# Side-chain replacements in a nanobody designed against ribosome-binding factor A

The starting design was a 126-residue nanobody that sat across the strands and neighbouring helices of ribosome-binding factor A from Fulvimarina manganoxydans. All structures and outcomes described here were predicted by computation, and none was measured in an experiment.

Target sequence: MRDDMDRIETLIRSRIEEDFTNVPIVRVDVKPDTDEDGEDILWVRVIFDGQPADLDRRAVLKSIGRLRDVLEDIDVYDFPVISFASLADVHAASSA

Starting nanobody: QVQLVESGGGLVQPGGSLRLSCAASGSNLVVYTHGWYRQAPGKQRELVAHIYLGGYTRYADSVKGRFTISRDNAKNTVYLQMNSLKPEDTAVYYCNEENPGFLPPGRLPPGGGGSWGQGTQVTVSS

A model of the two together, with the target as the first chain:
Amino acid sequence: MRDDMDRIETLIRSRIEEDFTNVPIVRVDVKPDTDEDGEDILWVRVIFDGQPADLDRRAVLKSIGRLRDVLEDIDVYDFPVISFASLADVHAASSA
Amino acid sequence: QVQLVESGGGLVQPGGSLRLSCAASGSNLVVYTHGWYRQAPGKQRELVAHIYLGGYTRYADSVKGRFTISRDNAKNTVYLQMNSLKPEDTAVYYCNEENPGFLPPGRLPPGGGGSWGQGTQVTVSS
């Protein structure tokens, strides 16, 4: 368990909100995990109010690198695995 | 409303290769996580491979080093390159697009979630 998760969440949320200004960002969830190979990862779920076409495609493609940059500045090397979920996606997942 | 259509299955001898394709219409391939699953007769559907945003990939232990998942955003297609095929790889292979609303996203849930293709049969036999 990481002692610095609040700092990590704040950095990630702040960077995501800076990069995705054309669609409302509702919430950013961050959850640490270890994959089957023992590598440390961060699950990042970006919840937005809109449709996938509203997301800036270039910002999406660069998002992992941008998150890695801010995390490396504080010596965090966990790999961020990012997903973008619309409110509809979240509702459908809750109903399943 | 994504539609996933698998192709490229067939009969192949042990040691052979196949390349599976999954045409994803209605998908923003860049945003979503995609996977290949397989189901052999009398067995539960199991994960083969996932590809995440940014090209991060994960594989089942049984296929590591032999199979490669990839995608081509311009063609809206996800691929599974299968090399050094074995009889135990015989199965129906399914393409999946995960619902990103699940938490943790991109984990391998039993039975999968989100949208599924119809499957393509791969048979590895002498």

Residues are numbered sequentially along each chain, not by an antibody scheme, and belong to the nanobody unless marked as the target's.

CDR2 covered a hydrophobic patch, with Tyr52 against target Trp43 and Val81, Leu53 against target Val60, Ile82 and Phe84, and Tyr56 against target Phe79 and Val81. Arg58 and framework Lys64 formed salt bridges with an acidic target loop, at Glu36 and Asp37 respectively. CDR3 lay over target Trp43 and Arg45 and reached the helix carrying target Asp89, while CDR1 contributed little beyond Val30 against target Leu61.

Each trial was compared with the parent sequence, meaning the best design up to that point.

## Trial 1: Y56I and L103G

Together, Y56I and L103G were predicted to be strongly deleterious. Tyr56 had hydrogen-bonded to target Asp35, and Leu103 had rested on target Arg45. Isoleucine has no hydroxyl and glycine no side chain, so two supports may have gone at once, although the variant could not be placed reliably on the target.

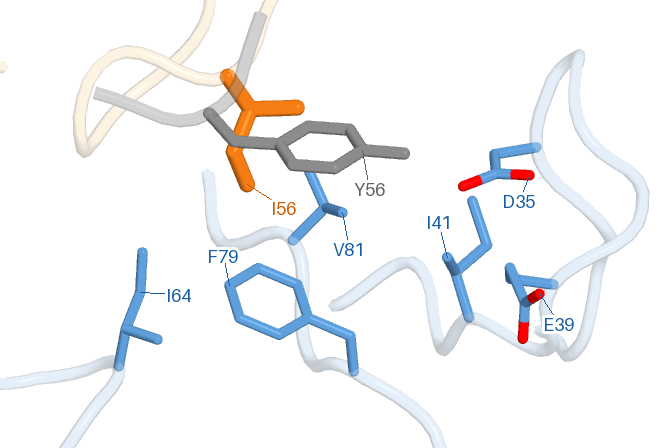
Y56I is shown near target Asp35, Phe79 and Val81, with the old side chain gray, the new one orange and target residues blue. In every panel, a dashed line is a polar contact in that particular model; the text follows the consensus of the predictions, so the two can differ.

## Trial 2: R58P, P100Y, G101D and L103T

The combination of R58P, P100Y, G101D and L103T gave a large predicted loss. Pro58 could not keep the salt bridge to target Glu36, Tyr100 exchanged target Phe84 for Val90, and Thr103 only grazed the surface. Asp101 retained the backbone hydrogen bond to target Arg45. The whole nanobody also shifted, obscuring individual effects.

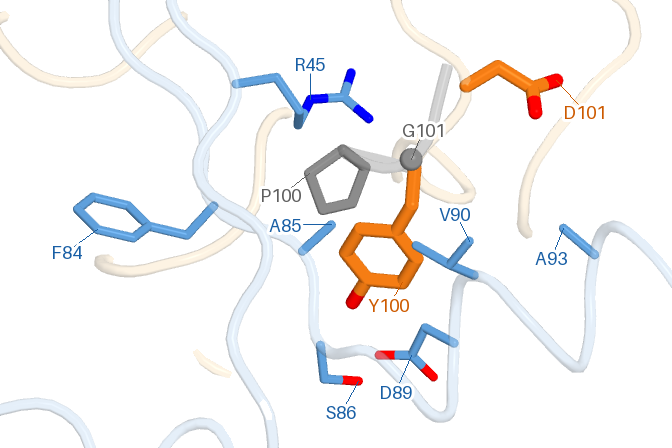
P100Y and G101D appear with target Arg45, Phe84, Asp89 and Val90.

## Trial 3: G54R and L108I

For G54R with L108I, the predicted effect was strongly negative. Gly54 had just reached target Ile64, whereas Leu108 had made no lasting contact. A bulky, charged arginine may fit poorly beside the hydrophobic patch, but no dependable complex emerged to confirm this.

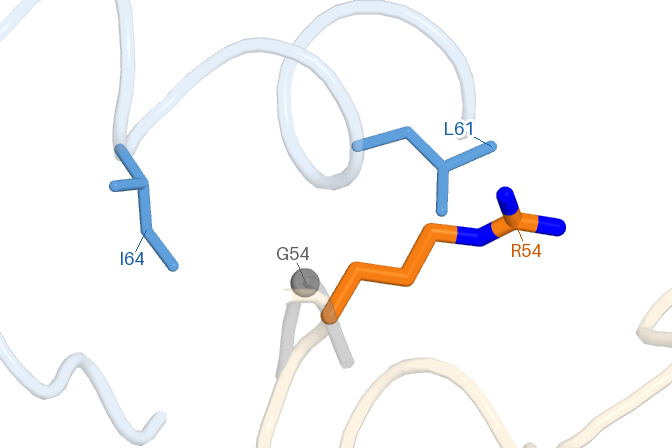
G54R is drawn beside target Leu61 and Ile64.

## Trial 4: Y32W, G54T, P100N and P104I

Introducing Y32W, G54T, P100N and P104I brought a large predicted loss. Tyr32 and Gly54 had been marginal contacts, but Pro100 had packed against target Phe84, Ala85 and Asp89, and Pro104 against target Trp43. Removing two rigid prolines may have loosened CDR3, though the variant's position was too uncertain to assign new contacts.

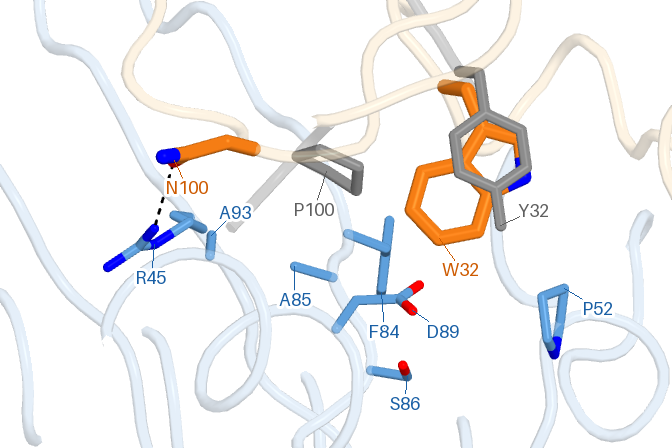
P100N and Y32W are shown with target Pro52, Phe84, Ala85 and Asp89.

## Trial 5: L53F and G54S

The pair L53F and G54S was predicted to be highly deleterious. Phe53 kept the leucine's partners, and both new residues packed against target Ile64. Farther away, however, Asn99 lost its hydrogen bond to the backbone of target Asp89, and Pro100 left target Phe84. Added bulk in CDR2 may have disturbed the seating of CDR3.

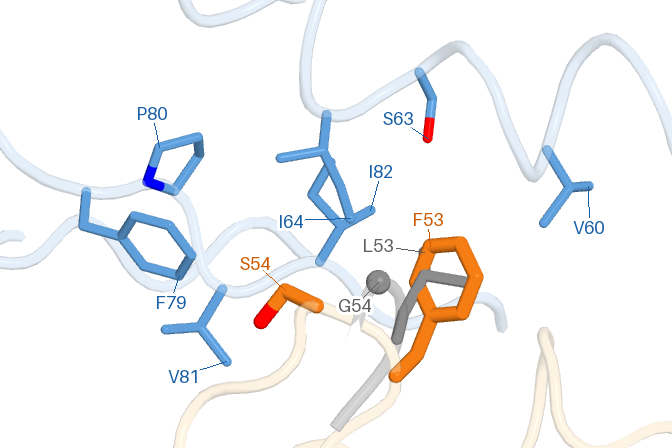
L53F and G54S appear among target Val60, Ile64 and Ile82.

## Trial 6: R58N, N99F, L103W and P104V

With R58N, N99F, L103W and P104V, the predicted effect was negative. Phe99 traded a hydrogen bond for packing on target Ala85, Asp89 and Ala93, and Trp103 spread over target Asp29, Trp43 and Arg45. Asn58 and Val104 both disengaged, and the new aromatic contacts apparently did not compensate.

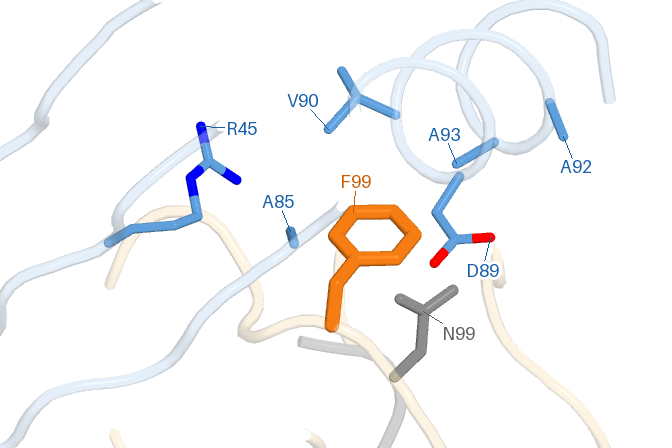
N99F is shown with target Ala85, Asp89 and Ala93.

## Trial 7: R58N and L103V

Pairing R58N with L103V produced a large predicted loss. Asparagine lacks the charge that had paired Arg58 with target Glu36, and valine has less reach than leucine toward target Arg45. Either could have mattered, but the variant had no reliable placement from which to judge.

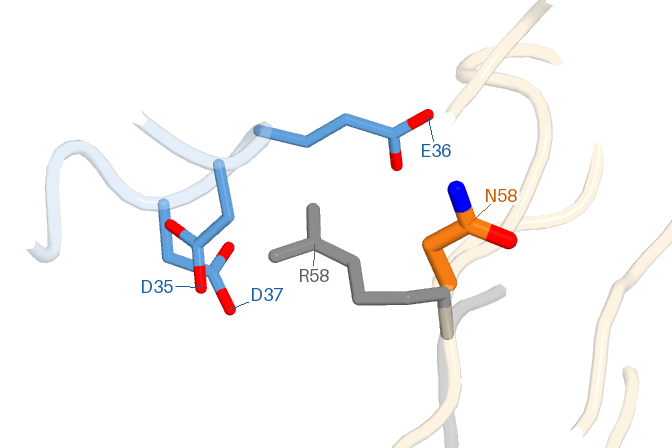
R58N is drawn near target Asp35, Glu36 and Asp37.

## Trial 8: Y56K

The single replacement Y56K was predicted to be deleterious. Lys56 stayed against target Phe79 and Val81 and turned the hydrogen bond with target Asp35 into a salt bridge. Arg58, however, lost its hold on target Asp35 and Glu36. The two positive side chains may have competed for the same acidic patch, so one salt bridge came at the expense of another.

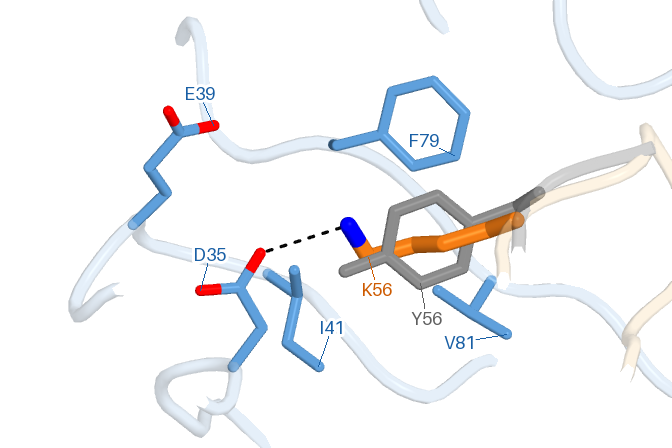
Y56K appears with target Asp35, Phe79 and Val81.

## Trial 9: Y32F and L53F

Combining Y32F and L53F led to a predicted loss. Position 32 gave up its faint contacts, and Phe53 lay on target Val60 and Leu61, away from target Ile82 and Phe84. Arg58 also left the acidic loop, suggesting that CDR2 fitted less well.

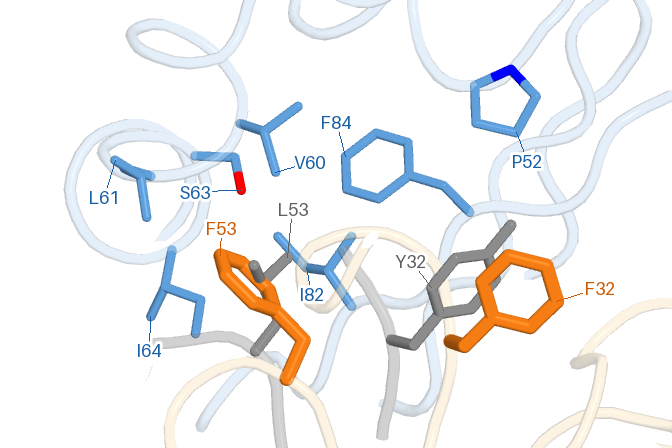
L53F and Y32F are shown with target Pro52, Val60, Leu61 and Phe84.

## Trial 10: L29F, V30W, H34Q and F102Y

The set L29F, V30W, H34Q and F102Y was predicted to be beneficial, and all four entered the parent sequence. Val30 had reached only target Leu61, whereas Trp30 also covered target Arg57 and Val60, and Asn28 now met target Pro52. Positions 29 and 34 remained without steady contacts, and Tyr102 kept target Ala93. The broad indole ring against the helix was a plausible source of the gain, but it was not tested alone.

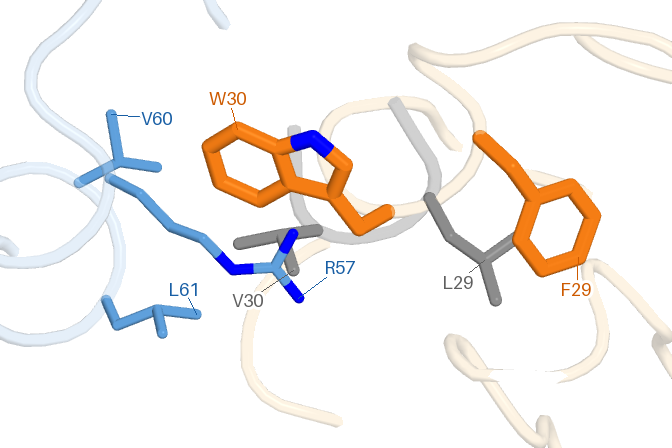
V30W and L29F are drawn with target Arg57, Val60 and Leu61.

## Trial 11: Y32L and Y56I

On the new parent sequence, Y32L and Y56I had a strongly negative predicted effect. Leu32 lost the tyrosine's light contacts. Ile56 still met target Phe79 and Val81 but could not hydrogen-bond to target Asp35, and Arg58 lost its salt bridge to target Glu36. Hydrophobic packing alone may be insufficient at position 56.

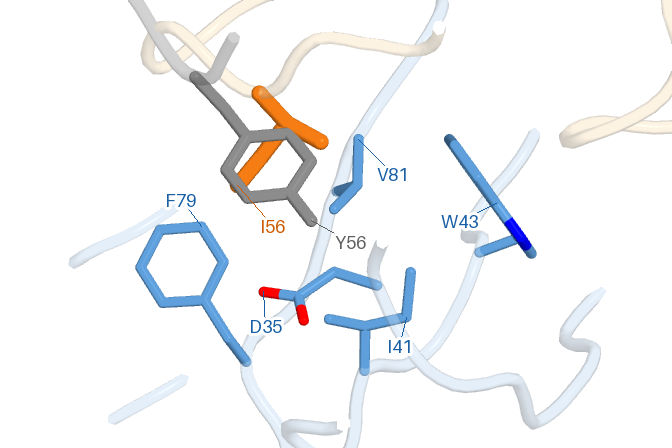
Y56I is shown among target Asp35, Trp43, Phe79 and Val81.

## Trial 12: L53F and Y59T

L53F with Y59T was predicted to be roughly neutral, and neither was kept. Phe53 added target Ile64 to the leucine's contacts, while Thr59 lost the backbone hydrogen bond to target Glu36 and Lys64 its salt bridge to target Asp37. Extra packing may have balanced the polar losses.

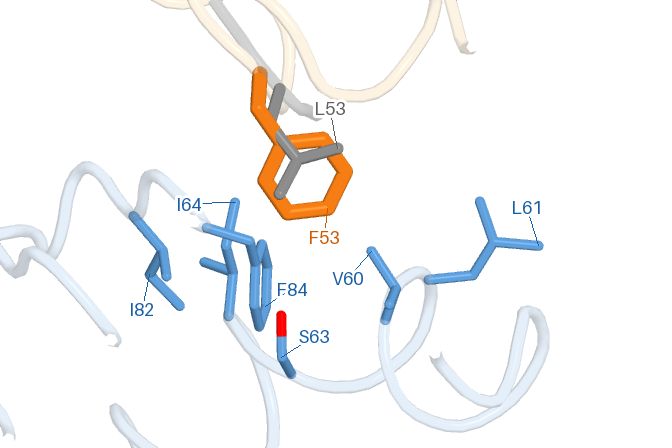
L53F appears with target Val60, Ile64, Ile82 and Phe84.

## Trial 13: Y32L and L53Y

For Y32L with L53Y, the result was a predicted loss. Tyr53 hydrogen-bonded to the backbone of target Val60 but abandoned target Ile82 and Phe84, and Leu32 again made no lasting contact. One hydrogen bond may have been a poor exchange for hydrophobic burial.

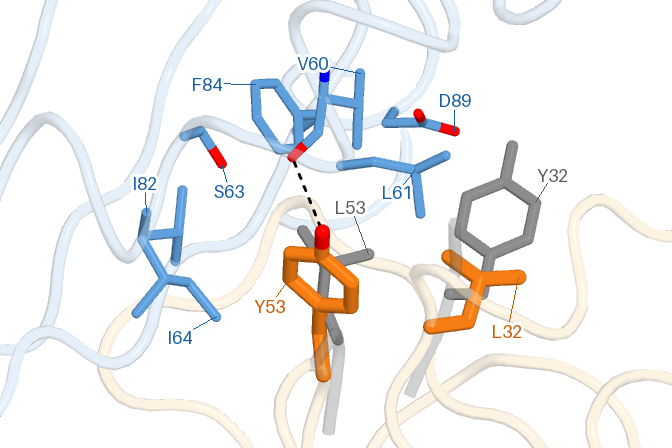
L53Y and Y32L are drawn near target Val60, Ile82, Phe84 and Asp89.

## Trial 14: Y32L and P100Q

Y32L and P100Q together were predicted to be about neutral, leaving the parent sequence unchanged. Leu32 only brushed target Phe84, and Gln100 exchanged the proline's contacts for target Ala93. New packing between Val31 and target Val60 may have helped to compensate.

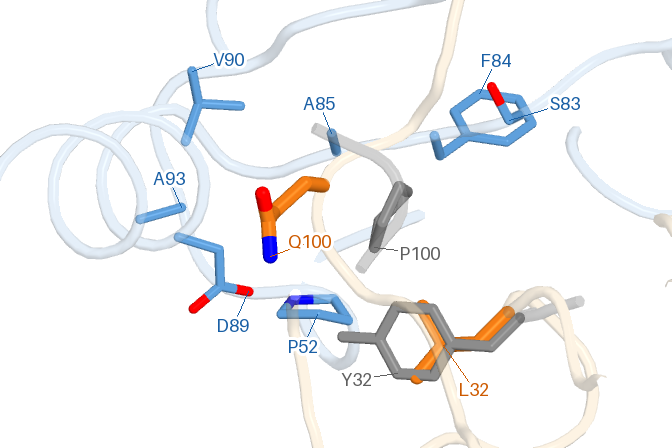
P100Q and Y32L appear with target Phe84, Ala85, Asp89 and Ala93.

## Trial 15: V31I and E98G

The pair V31I and E98G gave a predicted gain and was carried forward. Val31 had packed only against target Phe84, but Ile31, one carbon larger, also reached target Leu55 and Val60. Leu53 gained target Ile64 as well. Better filling of this hydrophobic surface was a likely cause, although Gly98, which like Glu98 made no steady target contact, may have acted through loop shape.

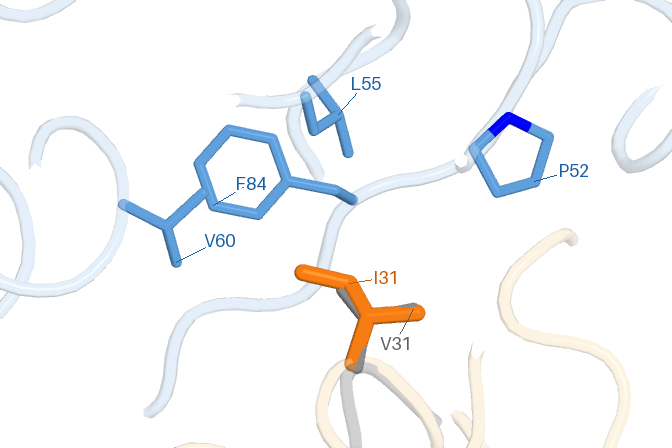
V31I is shown with target Leu55, Val60 and Phe84.

## Trial 16: W30V, Y56F, R58N and Y102F

Applied together, W30V, Y56F, R58N and Y102F were predicted to be strongly deleterious. Val30 still met the target helix, but Phe56 lacked the hydrogen bond to target Asp35, and Asn58 forfeited salt bridges to target Asp33 and Glu36. The nanobody shifted, and position 102 moved from target Ala93 to the strands around target Trp43. Losing the polar anchors may have allowed this drift.

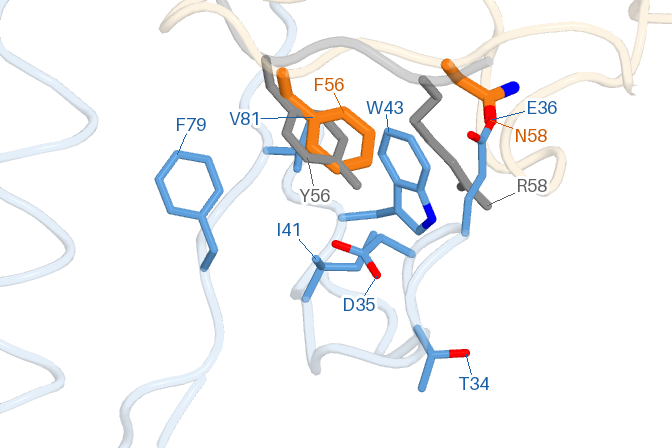
Y56F and R58N are drawn with target Asp35, Glu36, Ile41 and Trp43.

## Trial 17: Y52F

For Y52F alone, the predicted effect was positive, and the replacement was kept. Phe52 packed against target Trp43 and Val81 just as Tyr52 had, so the contacts did not explain the gain. Removing the hydroxyl may have avoided the cost of burying a polar group.

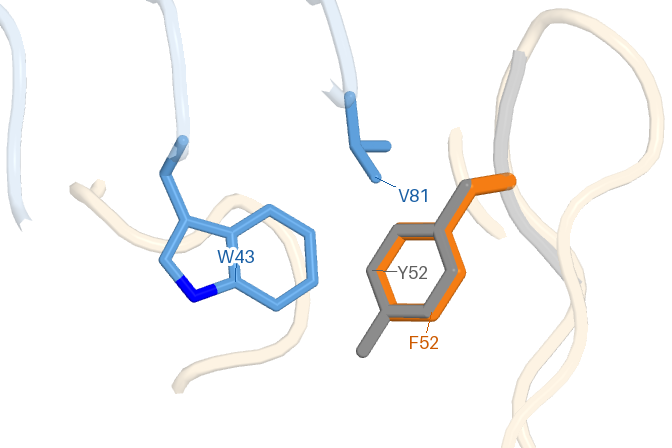
Y52F appears beside target Trp43 and Val81.

## The resulting design and the target's preferences

The best design carried L29F, V30W, V31I, H34Q, Y52F, E98G and F102Y. It showed a large predicted gain over the start, with a confidently modelled interface.

Final nanobody: QVQLVESGGGLVQPGGSLRLSCAASGSNFWIYTQGWYRQAPGKQRELVAHIFLGGYTRYADSVKGRFTISRDNAKNTVYLQMNSLKPEDTAVYYCNEGNPGYLPPGRLPPGGGGSWGQGTQVTVSS

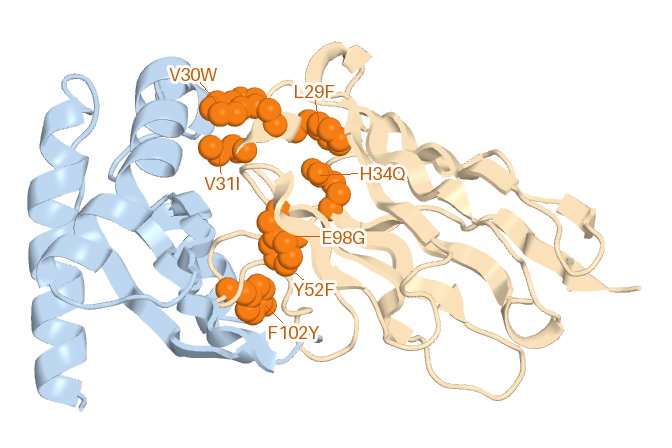
The whole final complex is shown with the target pale blue, the nanobody pale orange and side chains that differ from the start as orange spheres.

The predictions favored a hydrophobic centre, with phenylalanine at 52 against target Trp43 and Val81, and leucine at 53 and isoleucine at 31 against target Val60 and Phe84. Tryptophan at 30 extended this surface along the helix. Among the retained replacements, only Y52F was tested in isolation.

At the acidic edge, the predictions favored tyrosine at 56 and long, positive side chains at 58 and 64. In CDR3, the best design kept Asn99 and Pro100 against target Asp89, and Leu103, Pro104 and Pro105 around target Trp43.

The predictions disfavored lysine at 56 and, in combination with other changes, every tested replacement of Gly54, Tyr56, Arg58 or Leu103. Variants with an aromatic residue at 53 were neutral at best. Overall, added hydrophobic contact was favored when the charged contacts with the target's acidic loop stayed intact.